The target is a START-like domain-containing protein from Bacteroidales.

Target sequence: MERKQFQKEYPLKNVSRTALWRLISMPGGLTEWFCDKVTVDHDFYTFTWNGNQQTAKLITKHQDERIKFQWEEDEGTKHFFEMSIAKLELTGMVELIVKDVADTDDVDDSIVLWDSLIERLKRKLGLN

Starting nanobody: EVQLVESGGGLVQAGGSLRLSCVASGITLGVIFIAWYRQPPGNERDWVATIISSDDIYADSVKGRFTVSRDNAKNTLYLQMNSLEPEDTATYYCWDFRRSIWGQGTLVTVSS

Predicted starting complex, target first:
């Protein structure tokens, strides 16, 4: 099955770049919405969901701008997931941009999952 | 080697309840994002519910009637379906996002 890169933009009302950066880049922030637990060993982030662990390698981290990971089972491929922050010049709103990969037939379902995760994020930010 | 197997479907009268199971095999602590989907006869798959950690998110059509849960010791996910309606008739699937793995499905038929 061919893997396809996709991206989804989430405009966030009344959110600062710094507040969003903490939530998407720091272990303490990630555990508020993304997973139950994060442990970091050098560049390796181990995420826990309901006692199940998955490890990703940190590929890129640009303060207040973007963070990019590669899951261990994707090692050697061009498959990554990335979260980045943009500021819309016209409105000044902060936008979270998610880039990921999925099998072509699963892209729409993968977006539904990201939408679910971002709803958790919005609840932690007090947005609804 | 990695498989998700749904079970617990069957014929049930409207207003009744069923509990579906999704047993994972060949997976060692790697199941992160699991969702339940359903496919009504002759229609596309519809999202039903997502379980993330201790938080669950449901489609509006099933809120208050369906509950998801997990038993890590049995490597099993559950969908408890209450107050079933004929519109809930579908083949139900569990799906592992990270591995792009679907189960074979279990048929639920709700009679009026």
């Amino acid at each position: 099955m061919e893997r396809k890169q996709f991206q989804k933009e989430y405009p966030l009302k009344n959110v600062s770049r710094t507040a969003l950066w903490r939530l998407i880049s720091m272990p303490g922030g990630l555990t508020e919405w993304f997973c139950d637990k994060v442990t970091v060993d050098h560049d390796f982030y181990t995420f826990t969901w309901n006692g199940n662990q998955q490890t990703a390698k940190l590929i890129t981290k640009h303060q207040d701008e973007r963070i990019k990971f590669q899951w261990e089972e994707d090692e050697g491929t061009k498959h990554f997931f990335e979260m980045s922050i943009a500021k819309l010049e016209l409105t000044g709103m902060v936008e979270l941009i998610v880039k990921d990969v999925a099998d072509t037939d699963d892209v729409d379902d993968s977006i539904v999952l990201w939408d679910s995760l971002i709803e958790r994020l919005k609840r932690k930010l007090g947005l609804n | 080697e990695v498989q998700l197997v749904e079970s617990g479907g069957g014929l049930v009268q409207a207003g009744g309840s069923l509990r579906l199971s999704c047993v994972a095999s060949g997976i060692t602590l790697g199941v992160i994002f699991i969702a339940w989907y359903r496919q009504p006869p002759g229609n596309e798959r519809d999202w039903v519910a997502t379980i993330i950690s201790s938080d669950d998110i449901y489609a509006d059509s099933v809120k208050g009637r369906f509950t998801v849960s997990r038993d890590n010791a049995k490597n099993t996910l559950y969908l408890q379906m209450n107050s079933l309606e004929p519109e809930d008739t579908a083949t139900y699937y569990c799906w592992d996002f990270r591995r792009s793995i679907w189960g074979q499905g279990t048929l639920v038929t709700v009679s009026s």

Every structure and binding effect here comes from computation rather than measurement.

## Variant 1: L29I, G30K, I57R

If you make L29I, G30K and I57R in this binder, predicted binding goes down. The substitutions add positive charge to CDR1 and CDR2, but neither version can be placed reliably on the target, so contacts offer no explanation. The starting sequence remains our template.

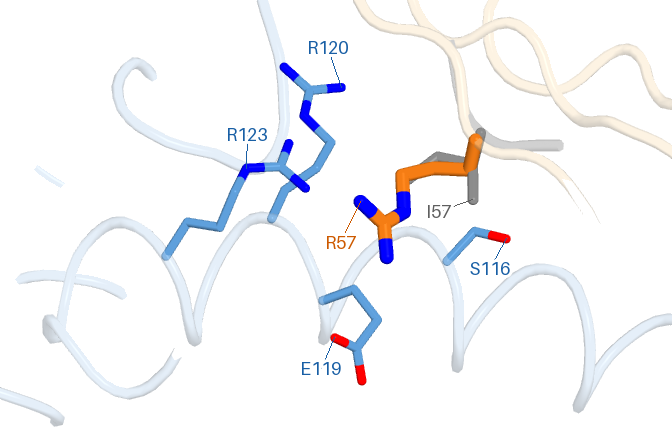
I57R (old side chain gray, new orange) is shown with target residues S116, E119, R120 and R123 (blue). Throughout, dashed lines are the polar contacts of just the one model drawn; some don't hold up in repeat predictions, and the text doesn't count them.

## Variant 2: V31I, I32G, F33L

If we introduce V31I, I32G and F33L, we see tighter predicted binding. A defined interface appears: in CDR1, L33 rests against the target's helical L113 and L117, while I31 and G32 graze its W49. Leucine plausibly suits that hydrophobic patch, though no substitution is tested alone. All three enter the template.

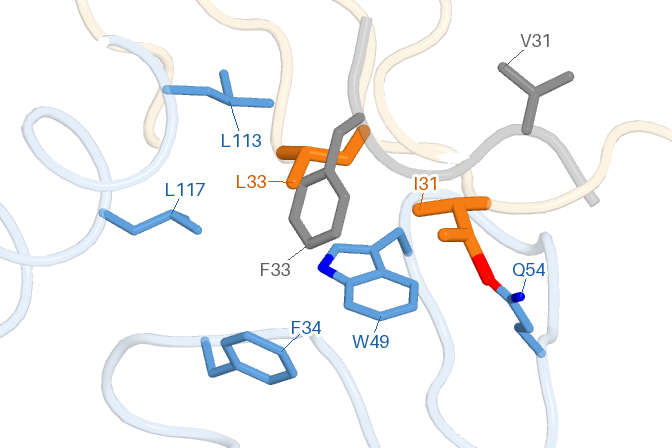
F33L and V31I are shown with target residues W49, Q54, L113 and L117.

## Variant 3: I31L, I51F, I52T

In terms of predicted binding, I31L with I51F and I52T is a step backward. The template's I52, in CDR2, lies against the target's L117 and R120, whereas the variant has no dependable placement. Smaller, more polar threonine may cover that surface poorly.

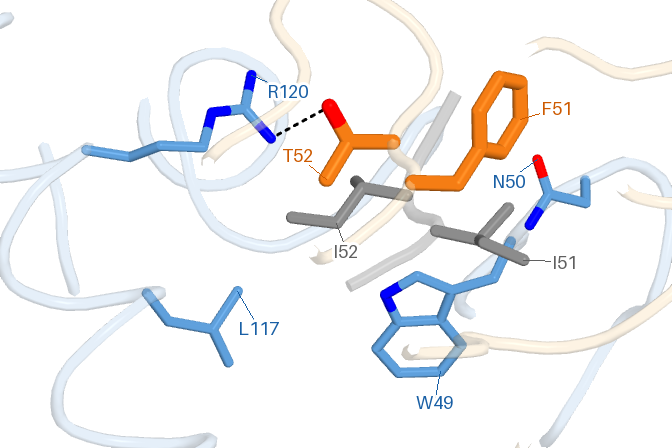
I52T and I51F are shown with target residues W49, N50, L117 and R120.

## Variant 4: G30R, G32Y, S100G

For the G30R, G32Y, S100G variant, computed binding strength shrinks. The template's G30 and G32 brush the target's N52, and S100 skims its D103 and D106. The binder's position now becomes uncertain, perhaps because CDR1 lacks room for large side chains.

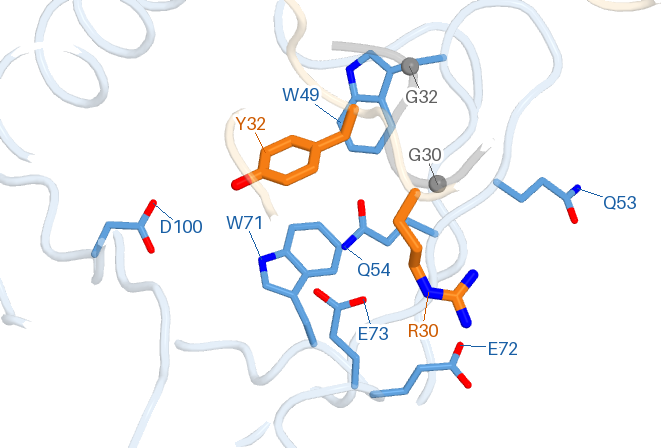
G32Y and G30R are shown with target residues W49, Q53, Q54 and W71.

## Variant 5: W95H

With W95H, predicted affinity falls sharply. W95, in CDR3, spreads across the target's helical D106, D109, S110 and L113; with histidine, no convincing complex forms. This lone substitution shows that the position matters, probably because the smaller, more polar ring cannot cover the same surface.

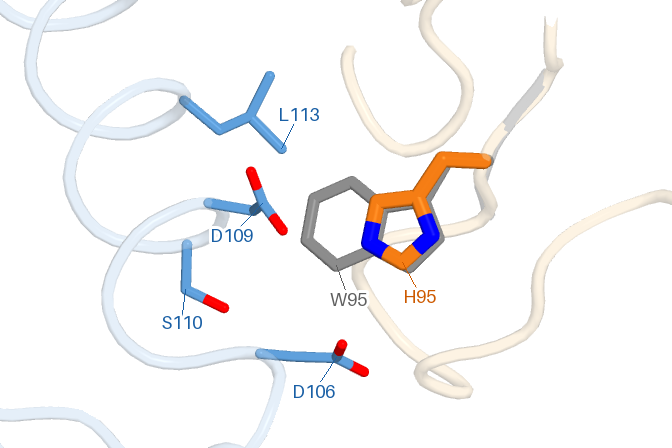
W95H is overlaid on the template's pose, with target residues D106, D109, S110 and L113.

## Variant 6: G32Y, T50K, R98Y

The expectation is that G32Y, T50K and R98Y together weaken binding greatly. The template's T50 touches the target's L113 and hydrogen-bonds to its S116, while R98 meets the target's W71 and forms a salt bridge with its D100. The variant cannot be placed reliably. Lysine may crowd the helix, and Y98 has no charge to sustain the bridge.

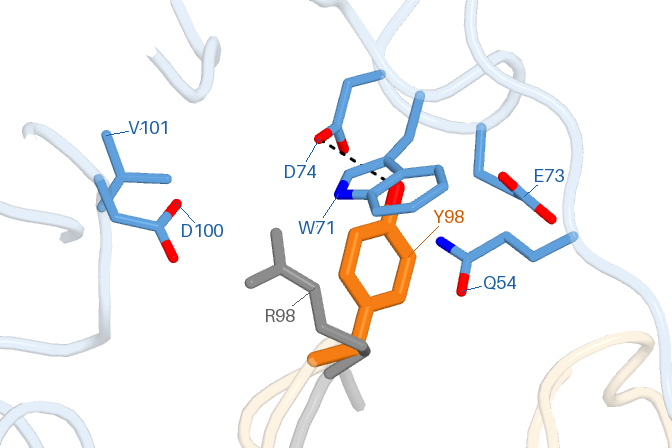
R98Y is shown with target residues Q54, W71, E73 and D100.

## Variant 7: I31S, L33P, T50E

If you make I31S, L33P and T50E, modelled binding goes far down. The template's L33 and T50 both lean on the target's L113, but the variant finds no clear position. Proline may distort the backbone, and glutamate would put a charge beside a hydrophobic patch.

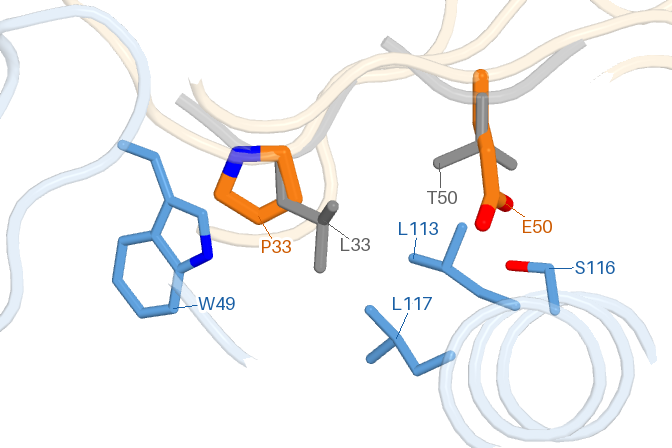
T50E and L33P are overlaid on the template's pose, with target residues W49, L113, S116 and L117.

## Variant 8: I52H, F97H, S100N

If we introduce I52H, F97H and S100N, we see looser predicted binding. Histidines replace hydrophobic side chains: I52 against the target's L117 and R120, and F97 against its S110, L113 and W114. Added polarity may hurt, but the new arrangement is too uncertain to tell.

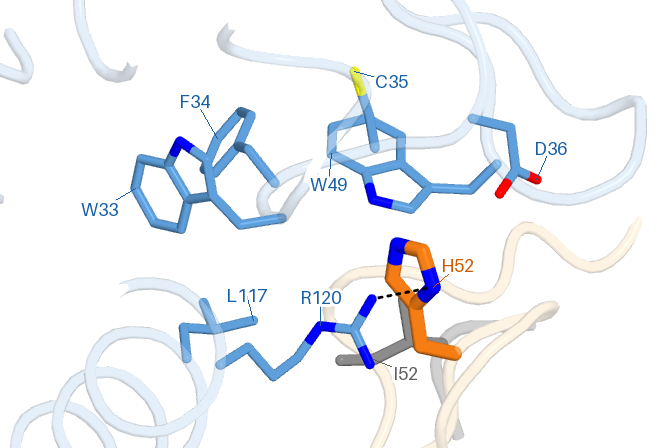
I52H is shown with target residues C35, W49, L117 and R120.

## Variant 9: L29N, F97A, R98N

In terms of predicted binding, L29N with F97A and R98N is an improvement. N29 stays peripheral, and A97 retains only a light touch on the target's L113. Position 98 trades the target's W71 and D100 for a hydrogen bond to its Q54.

Elsewhere, the binder's L33 loses its packing against the target's L117, while the backbones of I51 and S53 gain hydrogen bonds to the target's N50 and D36, respectively. The binder seems to resettle, which may repay the lost packing. This becomes the template.

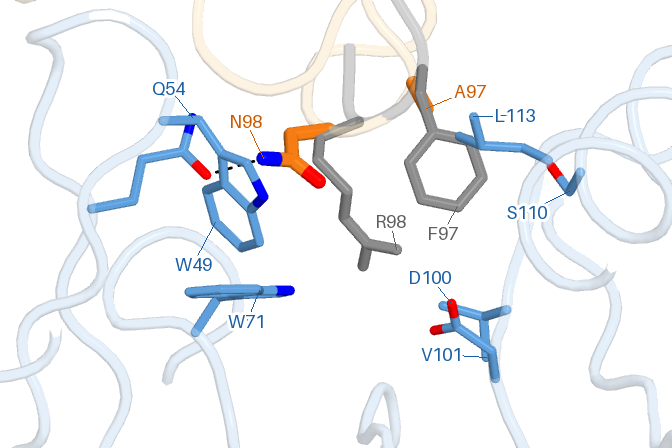
R98N and F97A are shown with target residues Q54, W71, D100 and L113.

## Variant 10: G30Y, I31T, D55Y

For the G30Y, I31T, D55Y variant, predicted binding strength shrinks greatly. The template's G30 and I31 only skim the target's N52, but D55 holds its R120 through a salt bridge and a backbone hydrogen bond. Losing that charge, or adding bulk, may explain why no clear complex remains.

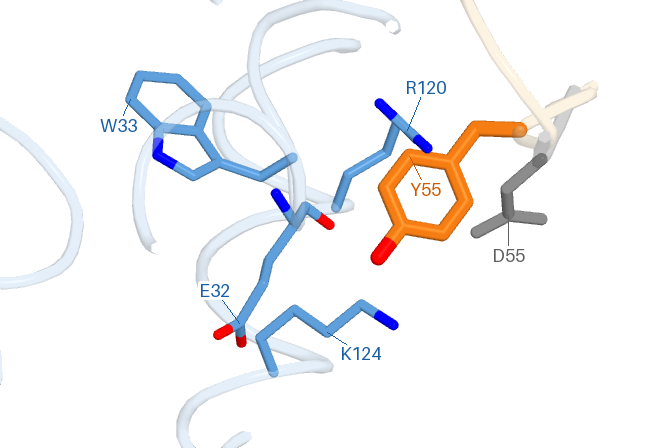
D55Y is overlaid on the template's pose, with target residues E32, W33, R120 and K124.

## Variant 11: N29G

With N29G, computed affinity rises. N29 grazes the target's N52 and Q53, and G29 lies just as lightly along its N50, G51 and N52. The gains appear in CDR3: N98 meets the target's W71, R99 meets its Q54, and S100 hydrogen-bonds to its D103. Glycine's flexibility may let the binder seat better, and it joins the template.

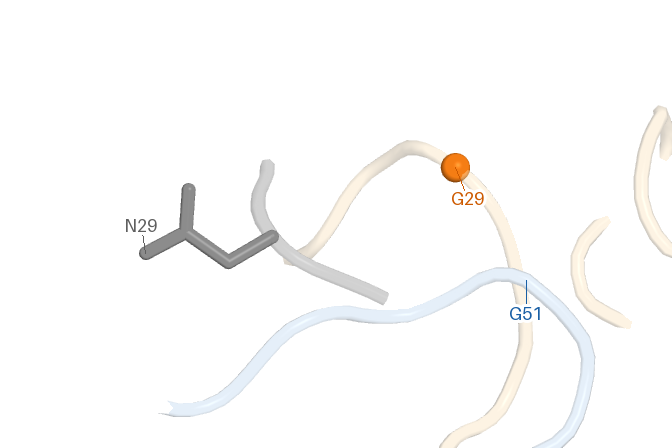
N29G is shown with the target's G51, the old binder overlaid on the new pose.

## Variant 12: S54T

The prediction is that S54T leaves binding about unchanged. S54, in CDR2, has no consistent partner, and threonine merely brushes the target's D36, so the added methyl group apparently has little to do. The template keeps serine.

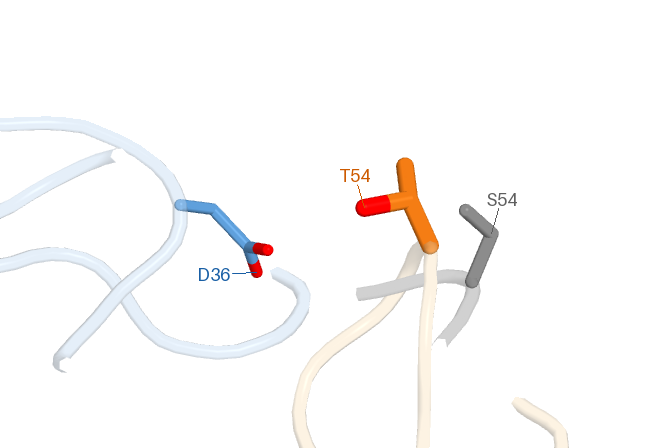
S54T is shown with the target's D36.

## Variant 13: I27V, T28L, G30Y

If you make I27V, T28L and G30Y, predicted binding drops steeply. Y30 presses against the target's N52, but position 27 loses its light touch on that residue and position 28 its backbone hydrogen bond. R99 also loses its packing on the target's Q54, and S100 its bond to the target's D103. Bulk in CDR1 may unseat CDR3.

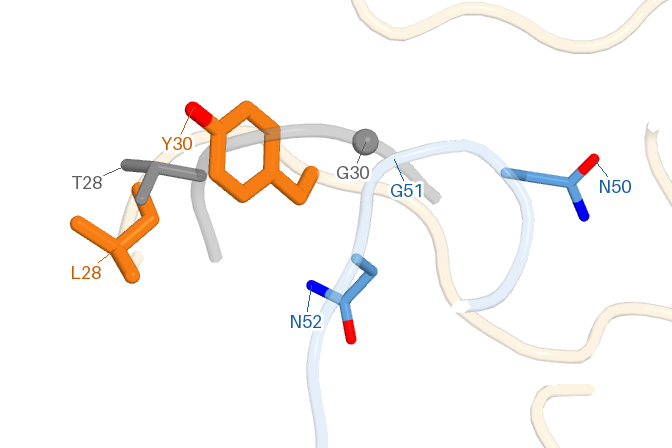
G30Y and T28L are shown with target residues N50, G51 and N52.

## Variant 14: A35S, I52P, S100G

If we introduce A35S, I52P and S100G, we see much looser modelled binding. The binder's position 35 still grazes the target's L113. P52 keeps the target's R120 but loses its C35, G100 lacks the hydroxyl to bond with its D103, and R99 slips off its Q54. These losses probably add up.

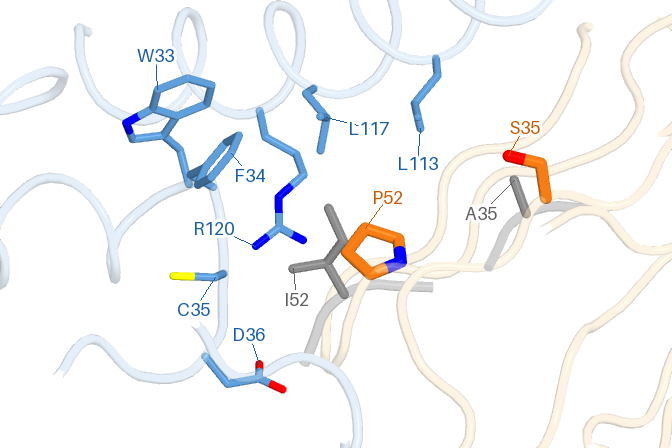
I52P and A35S are shown with target residues C35, L113, L117 and R120.

## Variant 15: I51V, N98E, R99K

In terms of predicted binding, I51V with N98E and R99K is a step backward. V51 preserves the backbone bond to the target's N50. E98, however, loses the hydrogen bond to the target's Q54 and sits near its E73, which likely repels it. K99 also gives up arginine's hydrogen bond to the target's N52.

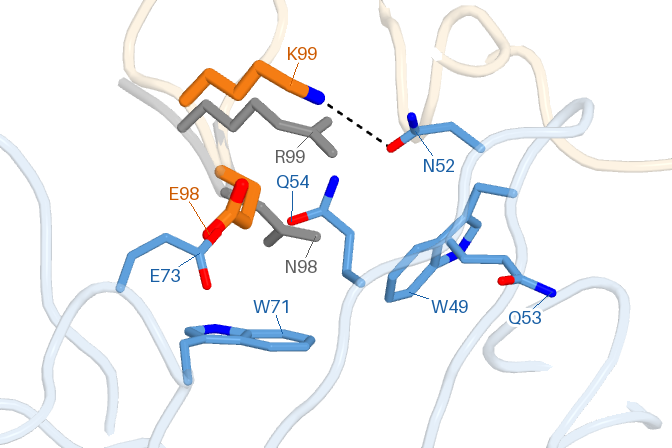
N98E and R99K are shown with target residues N52, Q54, W71 and E73.

## Variant 16: I27T, I57Y, R99H

For the I27T, I57Y, R99H variant, expected binding strength shrinks. T27 changes little, Y57 adds contact with the target's E119, and backbone bonds form to its N50 and Q54. Yet H99 lets go of the target's N52 and Q54, and the binder's W47 and T50 lose their hold around the target's S116. The losses seem to outweigh the gains.

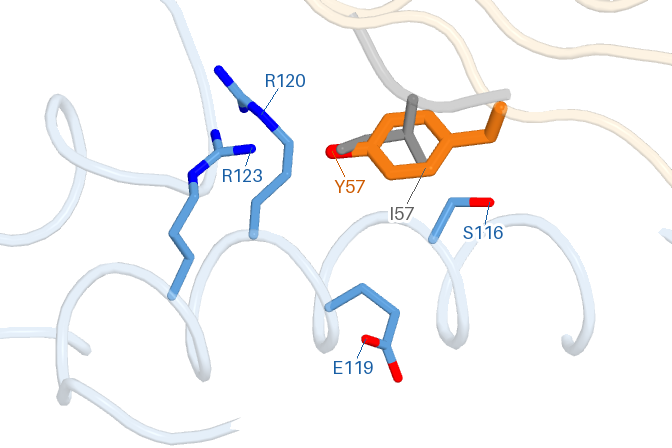
I57Y is shown with target residues S116, E119, R120 and R123.

## Variant 17: I31T, S53G, I57E

With I31T, S53G and I57E, predicted affinity rises. E57 keeps isoleucine's contacts with the target's S116 and R120 and adds a salt bridge to its R123. Position 31 switches from the target's N50 to hydrogen bonds with its N52 and Q53. G53 loses the bond to the target's D36, while neighbouring I52 pairs backbones with the target's N50. Charge matching plausibly helps, but the credit belongs to the set, which is carried forward.

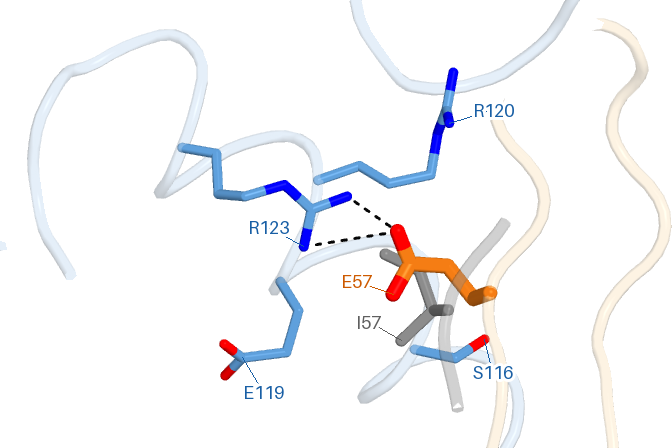
I57E is shown with target residues S116, E119, R120 and R123.

## What the predictions favor

Variant 17 is the best design, predicted to bind far better than the start.

Final sequence: EVQLVESGGGLVQAGGSLRLSCVASGITGGTGLIAWYRQPPGNERDWVATIIGSDDEYADSVKGRFTVSRDNAKNTLYLQMNSLEPEDTATYYCWDANRSIWGQGTLVTVSS

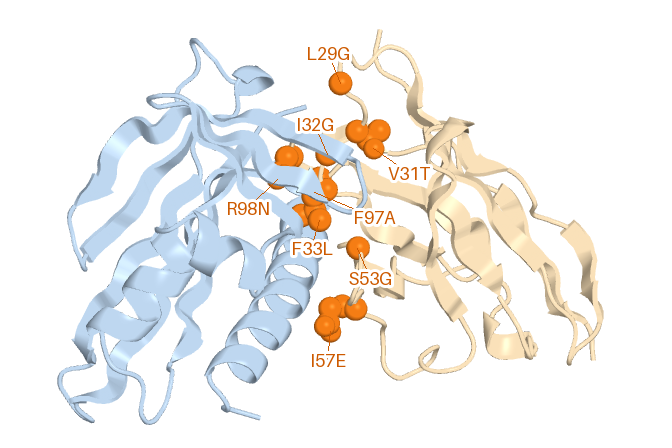
The final complex shows the target in pale blue and the binder in pale orange, with side chains changed from the start as orange spheres.

Along the target's helix from D106 to R123, the predictions favor hydrophobic cover flanked by matching charges. The binder's W95, L33, W47 and I52 supply cover, with the most direct evidence for tryptophan at 95, and compact T50 bonds to the target's S116. At the acidic end, framework residues Y37, R45 and W102 engage the target's D106 and D109 patch. At the basic end, the binder's D55 and E57 meet the target's R120 and R123.

Around the target's N50 to Q54, they favor small residues and hydrogen bonding: glycines at binder positions 29, 30 and 32, together with T31, the CDR2 backbone, R70, neutral N98 and R99. R99 also pairs with the target's E73, and S100 bonds to its D103.

The predictions disfavor histidine at binder position 95. On the weaker evidence of combined substitutions, they also argue against bulk at 30 or 32, charge at 50, proline at 33, polar residues or proline at 52, an acid at 98, and giving up D55, R99 or S100.